# Side-chain changes in a minibinder against Vibrio shikimate kinase

The target is shikimate kinase from Vibrio, an enzyme of the pathway that supplies aromatic amino acids.

Target sequence: MDTKKFDGIVLMGPFGAGKSYLGRFLHHEKIGTYSELEPVLYEKFSDGDDLDTEKASAFIRQYYFNSLSSSEINMPIFESTGLVQRPLLLEVMKQYELALVKVVVSKEVSLERVAKRNAGSHTVIEPSQVSEFYDNWMQNVANRYKFSVEVDGSDVHSAAELIKLCIQNK

The binder has 75 residues and meets the target with two helices.

Starting design: GPSPAERRRRAAIAYVAFPIRLAEHALEENIAFMRRNLANPGGPDYDEAADRAAVRDLREDLRILRSDEASIRAQ

Predicted structure:
Amino acid sequence: MDTKKFDGIVLMGPFGAGKSYLGRFLHHEKIGTYSELEPVLYEKFSDGDDLDTEKASAFIRQYYFNSLSSSEINMPIFESTGLVQRPLLLEVMKQYELALVKVVVSKEVSLERVAKRNAGSHTVIEPSQVSEFYDNWMQNVANRYKFSVEVDGSDVHSAAELIKLCIQNK
Amino acid sequence: GPSPAERRRRAAIAYVAFPIRLAEHALEENIAFMRRNLANPGGPDYDEAADRAAVRDLREDLRILRSDEASIRAQ
């Protein structure tokens, strides 16, 4: 009996780890199917400065289950910090085998990336607060998950090779 | 209705605020999840320390992010 090892991939890491860039790279390399969800949520569920968070959250849940149950999507790729989506991830993992990928960079790189966010004026979070978010994620949030592989968010080619080896069927 | 300048200001505020609003909703979901698990200590999801830590961590993140939002709105 040939059993599929993983049904999907979750890229997890602190802010600034490069999860979205890695997700797009894995998609380009046909390792899995990745879509950035955040722009879709804002397009569908925002009205001026108001966001329908109940509908947005329900859409995220439906997106996970629809992607994982689809016969047309080979190896869906999700991204998460693991904090906001914790109850959802635990619910999904009861039914599906997820390769949880720990995407890490140095604190210095994380600080630089967060400070230089690409979407407009993004000096919202002070550097000391970014360091605090990073430490909390690395020391506490990460400990709540059993990762299948840890990869360097600064080297997507190396990361992709490790992920491919991780998800290979037996 | 609002001027073009006020629309741009509102859009900038919304861009910062939307992740915060999603996180606020997630806090409610994390609390509800924790309450269900605490009510079922023999269940497979029971992990009081992890659930309480997740709620604590999310509250701290939100405290910081809301302070930044308030500063932007005051400008």
């Amino acid at each position: 009996m040939d059993t599929k090892k993983f049904d999907g991939i979750v890229l997890m890491g602190p802010f600034g780890a490069g999860k979205s860039y890695l997700g797009r790279f894995l998609h380009h390399e046909k390792i899995g199917t990745y879509s950035e969800l955040e722009p879709v949520l804002y397009e569908k569920f925002s009205d001026g400065d108001d966001l329908d968070t109940e509908k947005a959250s329900a859409f995220i849940r439906q997106y996970y289950f629809n992607s994982l149950s689809s016969s047309e999507i080979n190896m869906p790729i999700f991204e998460s910090t693991g904090l906001v989506q914790r109850p959802l991830l635990l619910e999904v993992m009861k039914q599906y085998e997820l390769a949880l990928v720990k995407v890490v960079v140095s604190k210095e790189v994380s600080l630089e990336r967060v400070a230089k966010r690409n979407a407009g004026s993004h000096t919202v979070i002070e550097p000391s607060q970014v360091s605090e978010f990073y430490d909390n994620w690395m020391q506490n949030v990460a400990n709540r998950y059993k990762f299948s592989v840890e990869v360097d968010g600064s080297d997507v080619h190396s990361a992709a090779e490790l992920i491919k080896l991780c998800i290979q069927n037996k | 209705g609002p001027s073009p300048a006020e629309r741009r200001r509102r859009a900038a505020i919304a861009y910062v605020a939307f992740p915060i609003r999603l996180a606020e909703h997630a806090l409610e979901e994390n609390i509800a999840f924790m309450r269900r698990n605490l009510a079922n200590p023999g269940g497979p999801d029971y992990d009081e320390a992890a659930d309480r830590a997740a709620v604590r961590d999310l509250r701290e993140d939100l405290r910081i992010l809301r302070s930044d939002e308030a500063s932007i709105r005051a400008q």

The site spans target helices and loops. Binder helix 1 runs past the target's Tyr42 and Leu51 toward Val84, Pro87 and Leu90. Helix 2 covers the target's Leu83 and Phe133, bordered by the polar Gln129 and Arg144. All structures and binding outcomes here are computed, not measured.

Substitutions are always in the binder. Each mutant is built on and compared with the current lead, initially the starting design.

## 1. Phe18Leu

As a result of Phe18Leu, predicted affinity drops. In helix 1, Phe18 rests against the target's Tyr42, Ser46, Asp49, Asp50 and Leu51. The mutant cannot be placed reliably, so its contacts are unknown, but leucine may cover this patch less well than a broad aromatic ring. Phe18 stays.

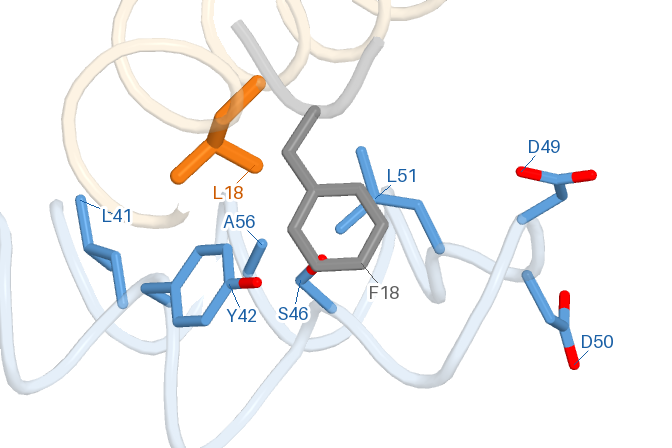
Phe18Leu near the target's Tyr42 and Leu51, with the old side chain gray, the new one orange and target residues blue. Each close-up shows one of several predicted models, with close polar atoms joined by dashes; the text goes by what most predictions agree on, which may be fewer bonds.

## 2. Leu58Tyr and Ile64Leu

Should the binder carry Leu58Tyr and Ile64Leu, its affinity is expected to fall sharply. On helix 2, Leu58 touches the target's Leu83, while Ile64 meets its Gln129 and Phe133. No dependable binding geometry emerges for the mutant. Tyrosine's bulk or leucine's different branching could spoil the fit, but the effects cannot be separated. Neither is kept.

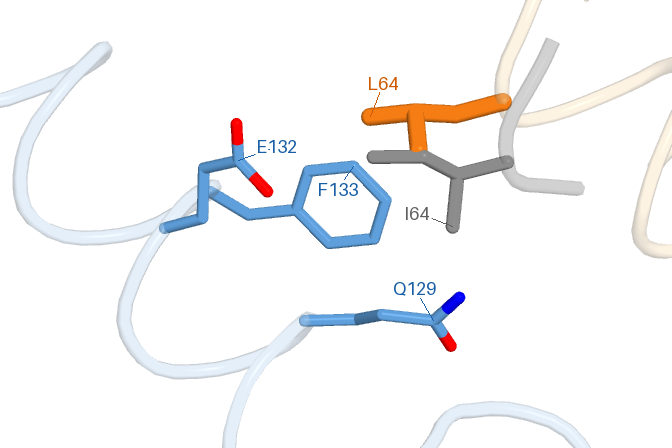
Ile64Leu, overlaid on the earlier design's pose, beside the target's Gln129, Glu132 and Phe133.

## 3. Asp57Gly

Evaluated next, Asp57Gly greatly helps predicted binding. In helix 2, Asp57 touches the target's Leu83 and forms a salt bridge with its Arg144. Glycine gives up both and makes a backbone hydrogen bond to the target's Asn136. Elsewhere, binder Ala53 reaches target Asn140, and binder Arg21 gains a salt bridge to target Asp50 and contact with neighboring Leu51.

Removing the side chain plausibly lets the helix settle closer, which may be worth more than the lost charge pair. This mutant becomes the current lead.

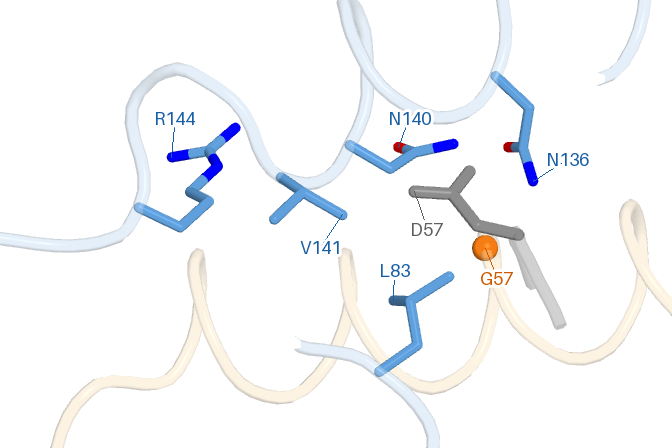
Asp57Gly among the target's Leu83, Asn136, Asn140 and Arg144.

## 4. Ala50Glu

In models of the complex, the Ala50Glu mutant binds less favorably than the current lead. Ala50, on helix 2, lies against the target's Arg144. Glutamate keeps that contact and adds a salt bridge, but binder Ala53 loses target Asn140. The new charge pair may not repay the cost of shedding water and disturbing nearby packing. Alanine stays.

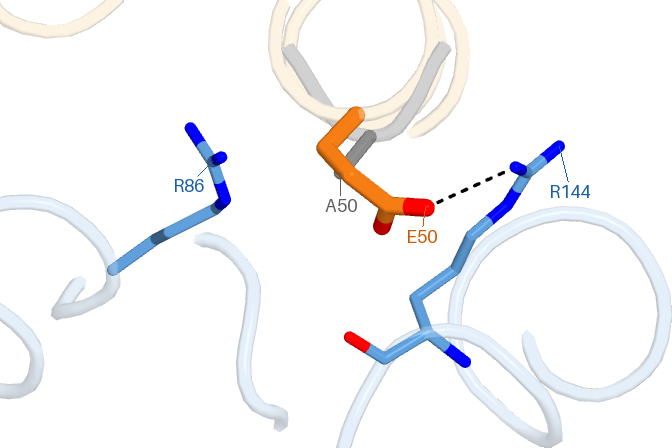
Ala50Glu beside the target's Arg86 and Arg144.

## 5. Arg56Gln and Glu60Gln

Together, Arg56Gln and Glu60Gln probably make no difference to binding, as modelled. Both helix 2 residues start near like charges, Arg56 by target Arg144 and Glu60 by target Glu132. The glutamines remove these pairings, and Gln60 still touches target Asn136, but position 56 loses its hydrogen bond to target Asn140. Relief and loss may cancel. The lead is unchanged.

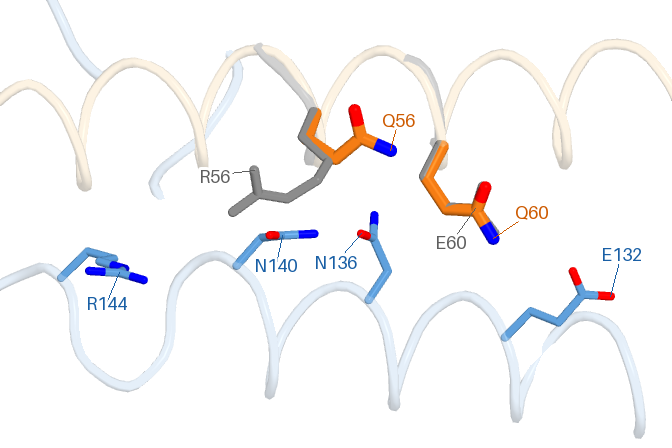
Arg56Gln and Glu60Gln with the target's Glu132, Asn136, Asn140 and Arg144.

## 6. Phe18Tyr

With Phe18Tyr, predicted affinity is neither gained nor lost. Tyrosine preserves the ring's contacts and adds hydrogen bonds to the target's Ser46 and Gly48 backbone. Read alongside Phe18Leu, this suggests that the ring matters most, while the hydroxyl merely trades bonds to water for bonds to protein. Phenylalanine is retained.

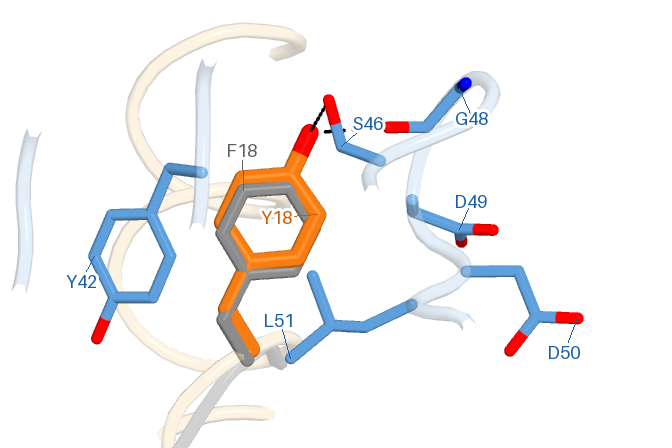
Phe18Tyr near the target's Tyr42, Ser46, Gly48 and Leu51.

## 7. Arg21Leu and Leu58Ser

Should the binder carry Arg21Leu and Leu58Ser, its computed affinity holds steady. On helix 1, Leu21 forfeits the salt bridge to target Asp50 but lies against the loop from Asp49 to Leu51. Ser58 only grazes target Leu83, whereas leucine covers both it and Val84. Either both original residues are dispensable, or the changes offset each other. Neither substitution carries forward.

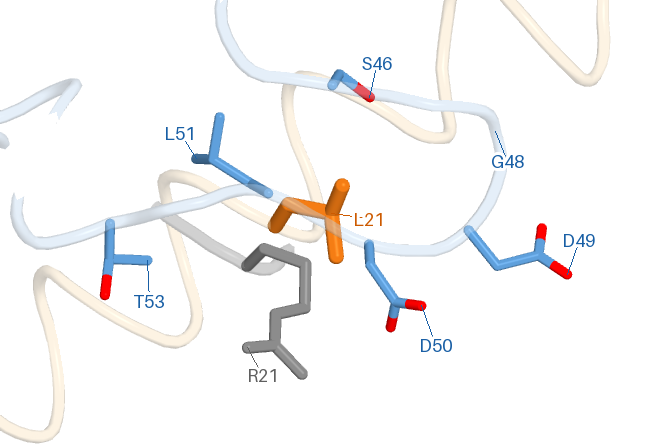
Arg21Leu beside the target's Asp49, Asp50 and Leu51.

## 8. Arg8Glu

On evaluation, Arg8Glu neither helps nor hurts predicted binding. Early in helix 1, Arg8 touches the target's His122. Glutamate also touches it, bonds to its backbone and reaches the adjacent Ser121. Tolerance of a charge reversal suggests that charge matters little here. Arg8 remains.

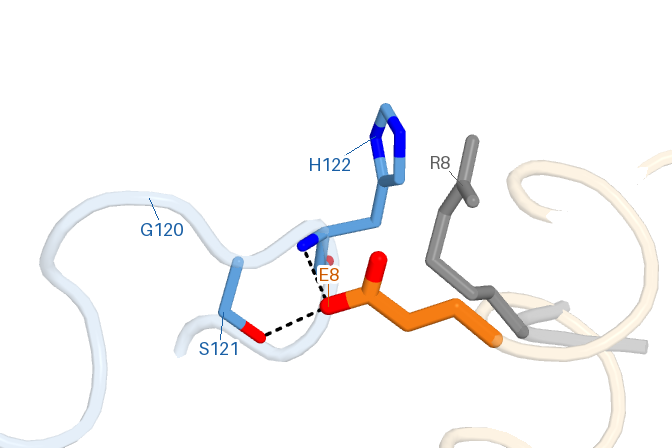
Arg8Glu near the target's Gly120, Ser121 and His122.

## 9. Asp61Gln

In the modelled complex, the Asp61Gln mutant binds about as favorably as the current lead. Asp61, on helix 2, leans on the target's Phe133 and hydrogen-bonds to its Asn136. Glutamine only brushes these and the target's Leu83 and Val84. Removing a charge from partly hydrophobic surroundings may compensate for the lost bond. The lead keeps aspartate.

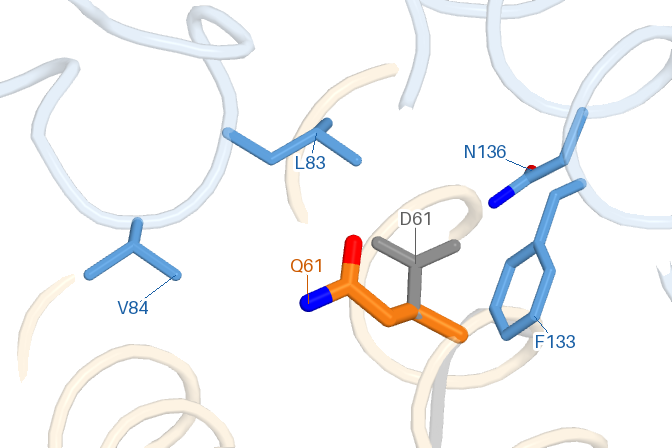
Asp61Gln among the target's Leu83, Val84, Phe133 and Asn136.

## 10. Asp68Ser

Asp68Ser is predicted to make little difference to binding. Late in helix 2, Asp68 rests on the target's Gln129, which the shorter serine scarcely reaches. This polar contact apparently contributes little, and the substitution is not adopted.

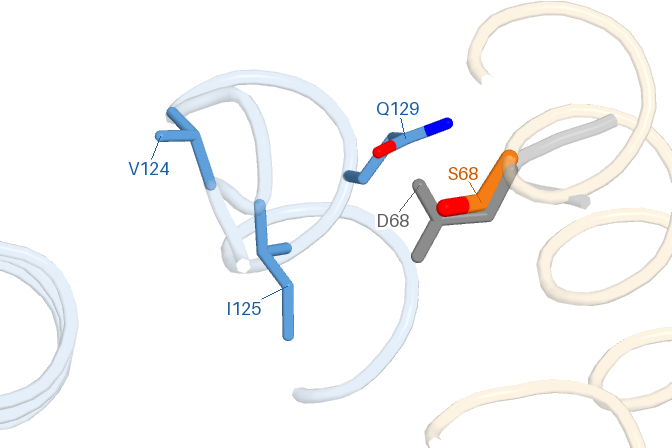
Asp68Ser near the target's Val124, Ile125 and Gln129.

## 11. Ala53Thr and Gly57His

As a result of Ala53Thr and Gly57His, much predicted affinity is lost. Histidine contacts the target's Leu83, Asn136, Asn140 and Val141, but glycine's backbone hydrogen bond disappears. Binder Thr53 keeps target Arg144 and loses Asn140. Also gone are binder Arg56's bond to target Asn140 and binder Arg21's salt bridge.

Added bulk may hold helix 2 away from the surface, although either substitution could be responsible. Both are dropped.

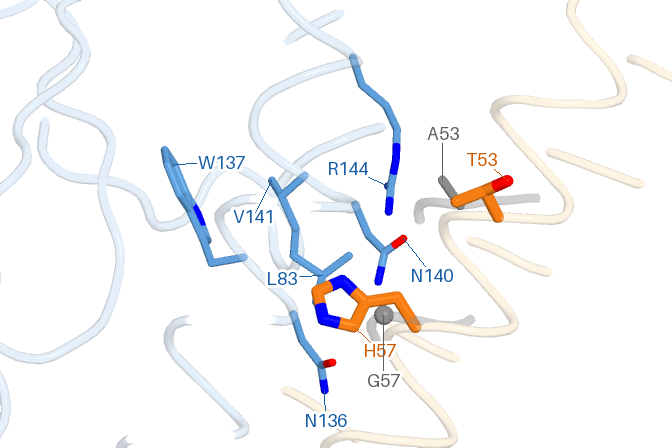
Gly57His and Ala53Thr with the target's Leu83, Asn136, Asn140 and Arg144.

## 12. Ala26Phe and Ser67Thr

Should the binder carry Ala26Phe and Ser67Thr, its affinity is predicted to fall steeply. Ala26, on helix 1, sits against the target's Val84, and phenylalanine also reaches its Ser57 and Ile60. On helix 2, Thr67 loses serine's faint contact with target Gln129. The binder shifts, and its Asp45 loses a salt bridge to target Lys94. Crowding by the ring is a plausible cause, though it is not tested alone. Neither substitution is kept.

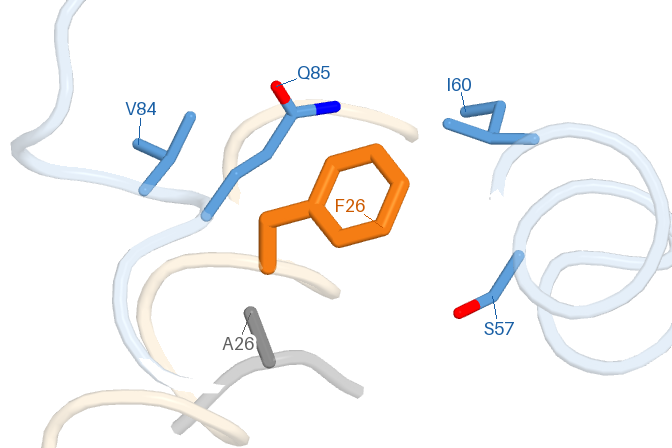
Ala26Phe beside the target's Ser57, Ile60 and Val84.

## 13. Arg63Pro

When evaluated, Arg63Pro hurts predicted binding. Arg63 forms a salt bridge with the target's Glu132, whereas proline makes no lasting contact. Proline also lacks the backbone NH that helices use for hydrogen bonding, so distortion of helix 2 may add to the loss. Arginine stays.

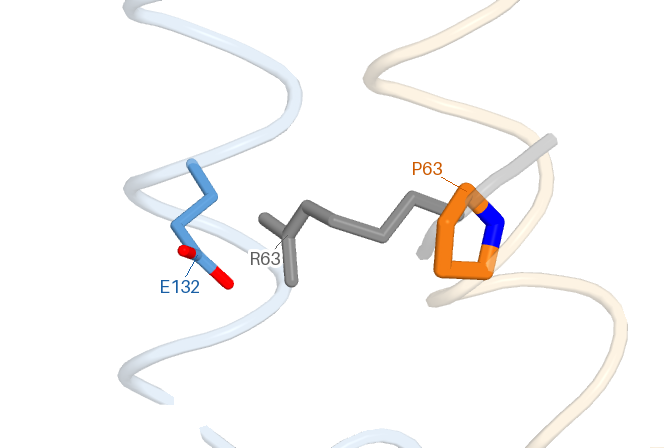
Arg63Pro near the target's Glu132.

## 14. Pro19Lys and Asn30Val

In models of the complex, the mutant with Pro19Lys and Asn30Val binds more favorably than the current lead. Pro19 hardly reaches the target's Tyr42, while lysine forms a salt bridge with its Glu38. Binder Tyr15 gains a hydrogen bond to that same glutamate, and binder Phe18 exchanges the target's Ser46, Asp49 and Asp50 for Glu38 and Leu41. Val30, like asparagine, rests on target Pro87.

Replacing proline may steady helix 1, and valine may better suit the nonpolar ring it faces, but neither substitution can take sole credit. This mutant becomes the current lead.

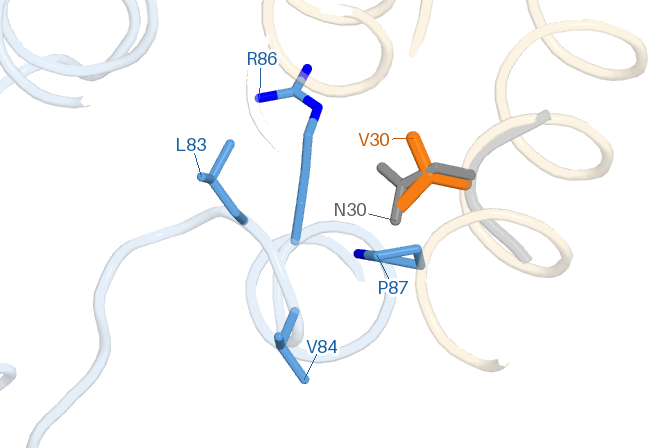
Asn30Val beside the target's Val84, Arg86 and Pro87.

## 15. Ala11Thr

By prediction, Ala11Thr probably leaves binding unchanged. Ala11, on helix 1, touches the target's His122. Threonine holds no consistent contact, and binder Tyr15 also loses that histidine. As with Arg8Glu, contacts to this loop seem to count for little. Alanine remains.

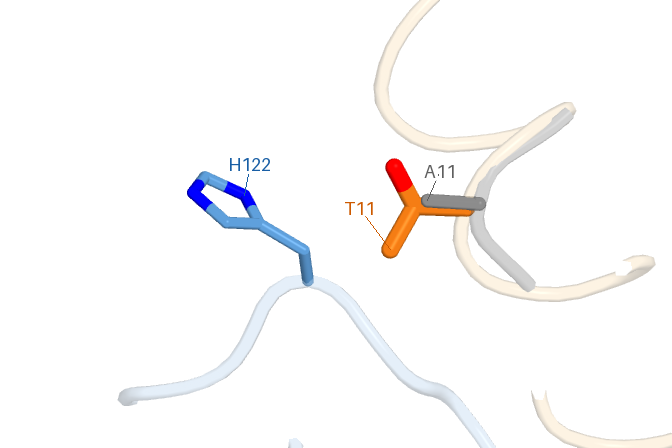
Ala11Thr near the target's His122.

## 16. Ala49Glu and Gly57Leu

As a result of Ala49Glu and Gly57Leu, predicted affinity drops greatly. On helix 2, Glu49 loses alanine's marginal contact with target Arg144. Leu57 meets the target's Leu83, Phe133 and Asn136 but lacks glycine's backbone hydrogen bond. The binder moves, and its Lys19 loses the salt bridge to target Glu38.

Although paired with another change, leucine joins aspartate and histidine in suggesting that position 57 has little room for a side chain. Neither substitution is kept.

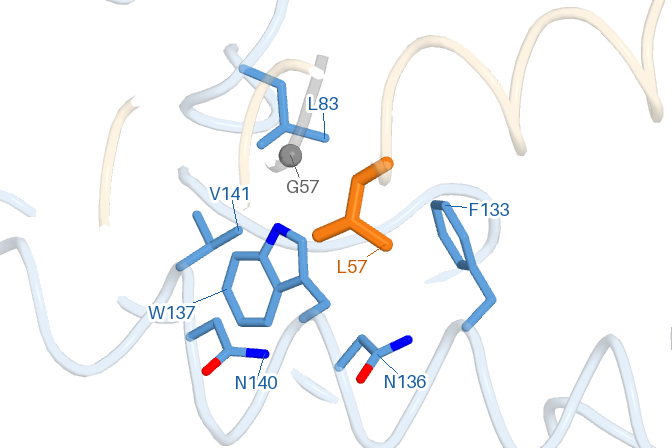
Gly57Leu among the target's Leu83, Phe133, Asn136 and Asn140.

## What this target wants

The best design is mutant 14, which carries Pro19Lys, Asn30Val and Asp57Gly. It is predicted to bind far better than the start, with a confidently modelled interface.

Final design: GPSPAERRRRAAIAYVAFKIRLAEHALEEVIAFMRRNLANPGGPDYDEAADRAAVRGLREDLRILRSDEASIRAQ

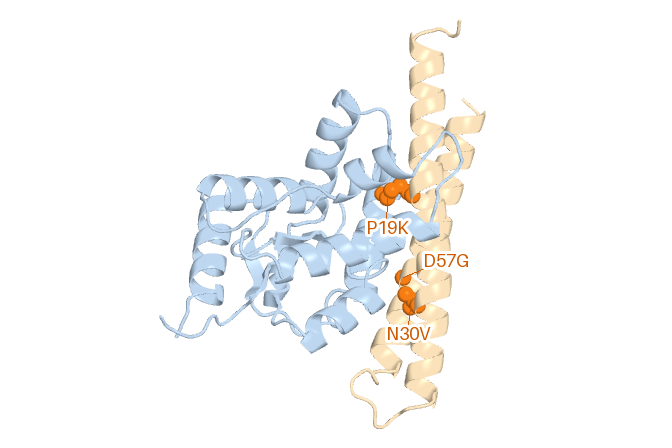
The final complex, with the target pale blue, the binder pale orange and side chains that differ from the start as orange spheres.

On binder helix 1, the predictions favor an aromatic ring at 18, against the target's Tyr42 and Leu51. They also favor lysine at 19 together with valine at 30, facing the target's Glu38 and Pro87. A small residue appears to suit position 26.

On helix 2, the clearest predicted preference is glycine at 57, whose backbone bonds to target Asn136. Nearby, the binder's Ala50 and Ala53 stay small, and its Leu58, Ile64 and Leu65 cover the hydrophobic surface around target Leu83 and Phe133. Arginine at 63 pairs with target Glu132. The binder's Asp45 and Asp51 pair with target Lys94 and Arg86, though their importance is untested.

The predictions disfavor leucine at 18, glutamate at 50, proline at 63 and, on the evidence of paired substitutions, extra bulk at 26, 57 or 58. Overall, they favor closely seated helices, and an added hydrogen bond or salt bridge does not by itself ensure a gain.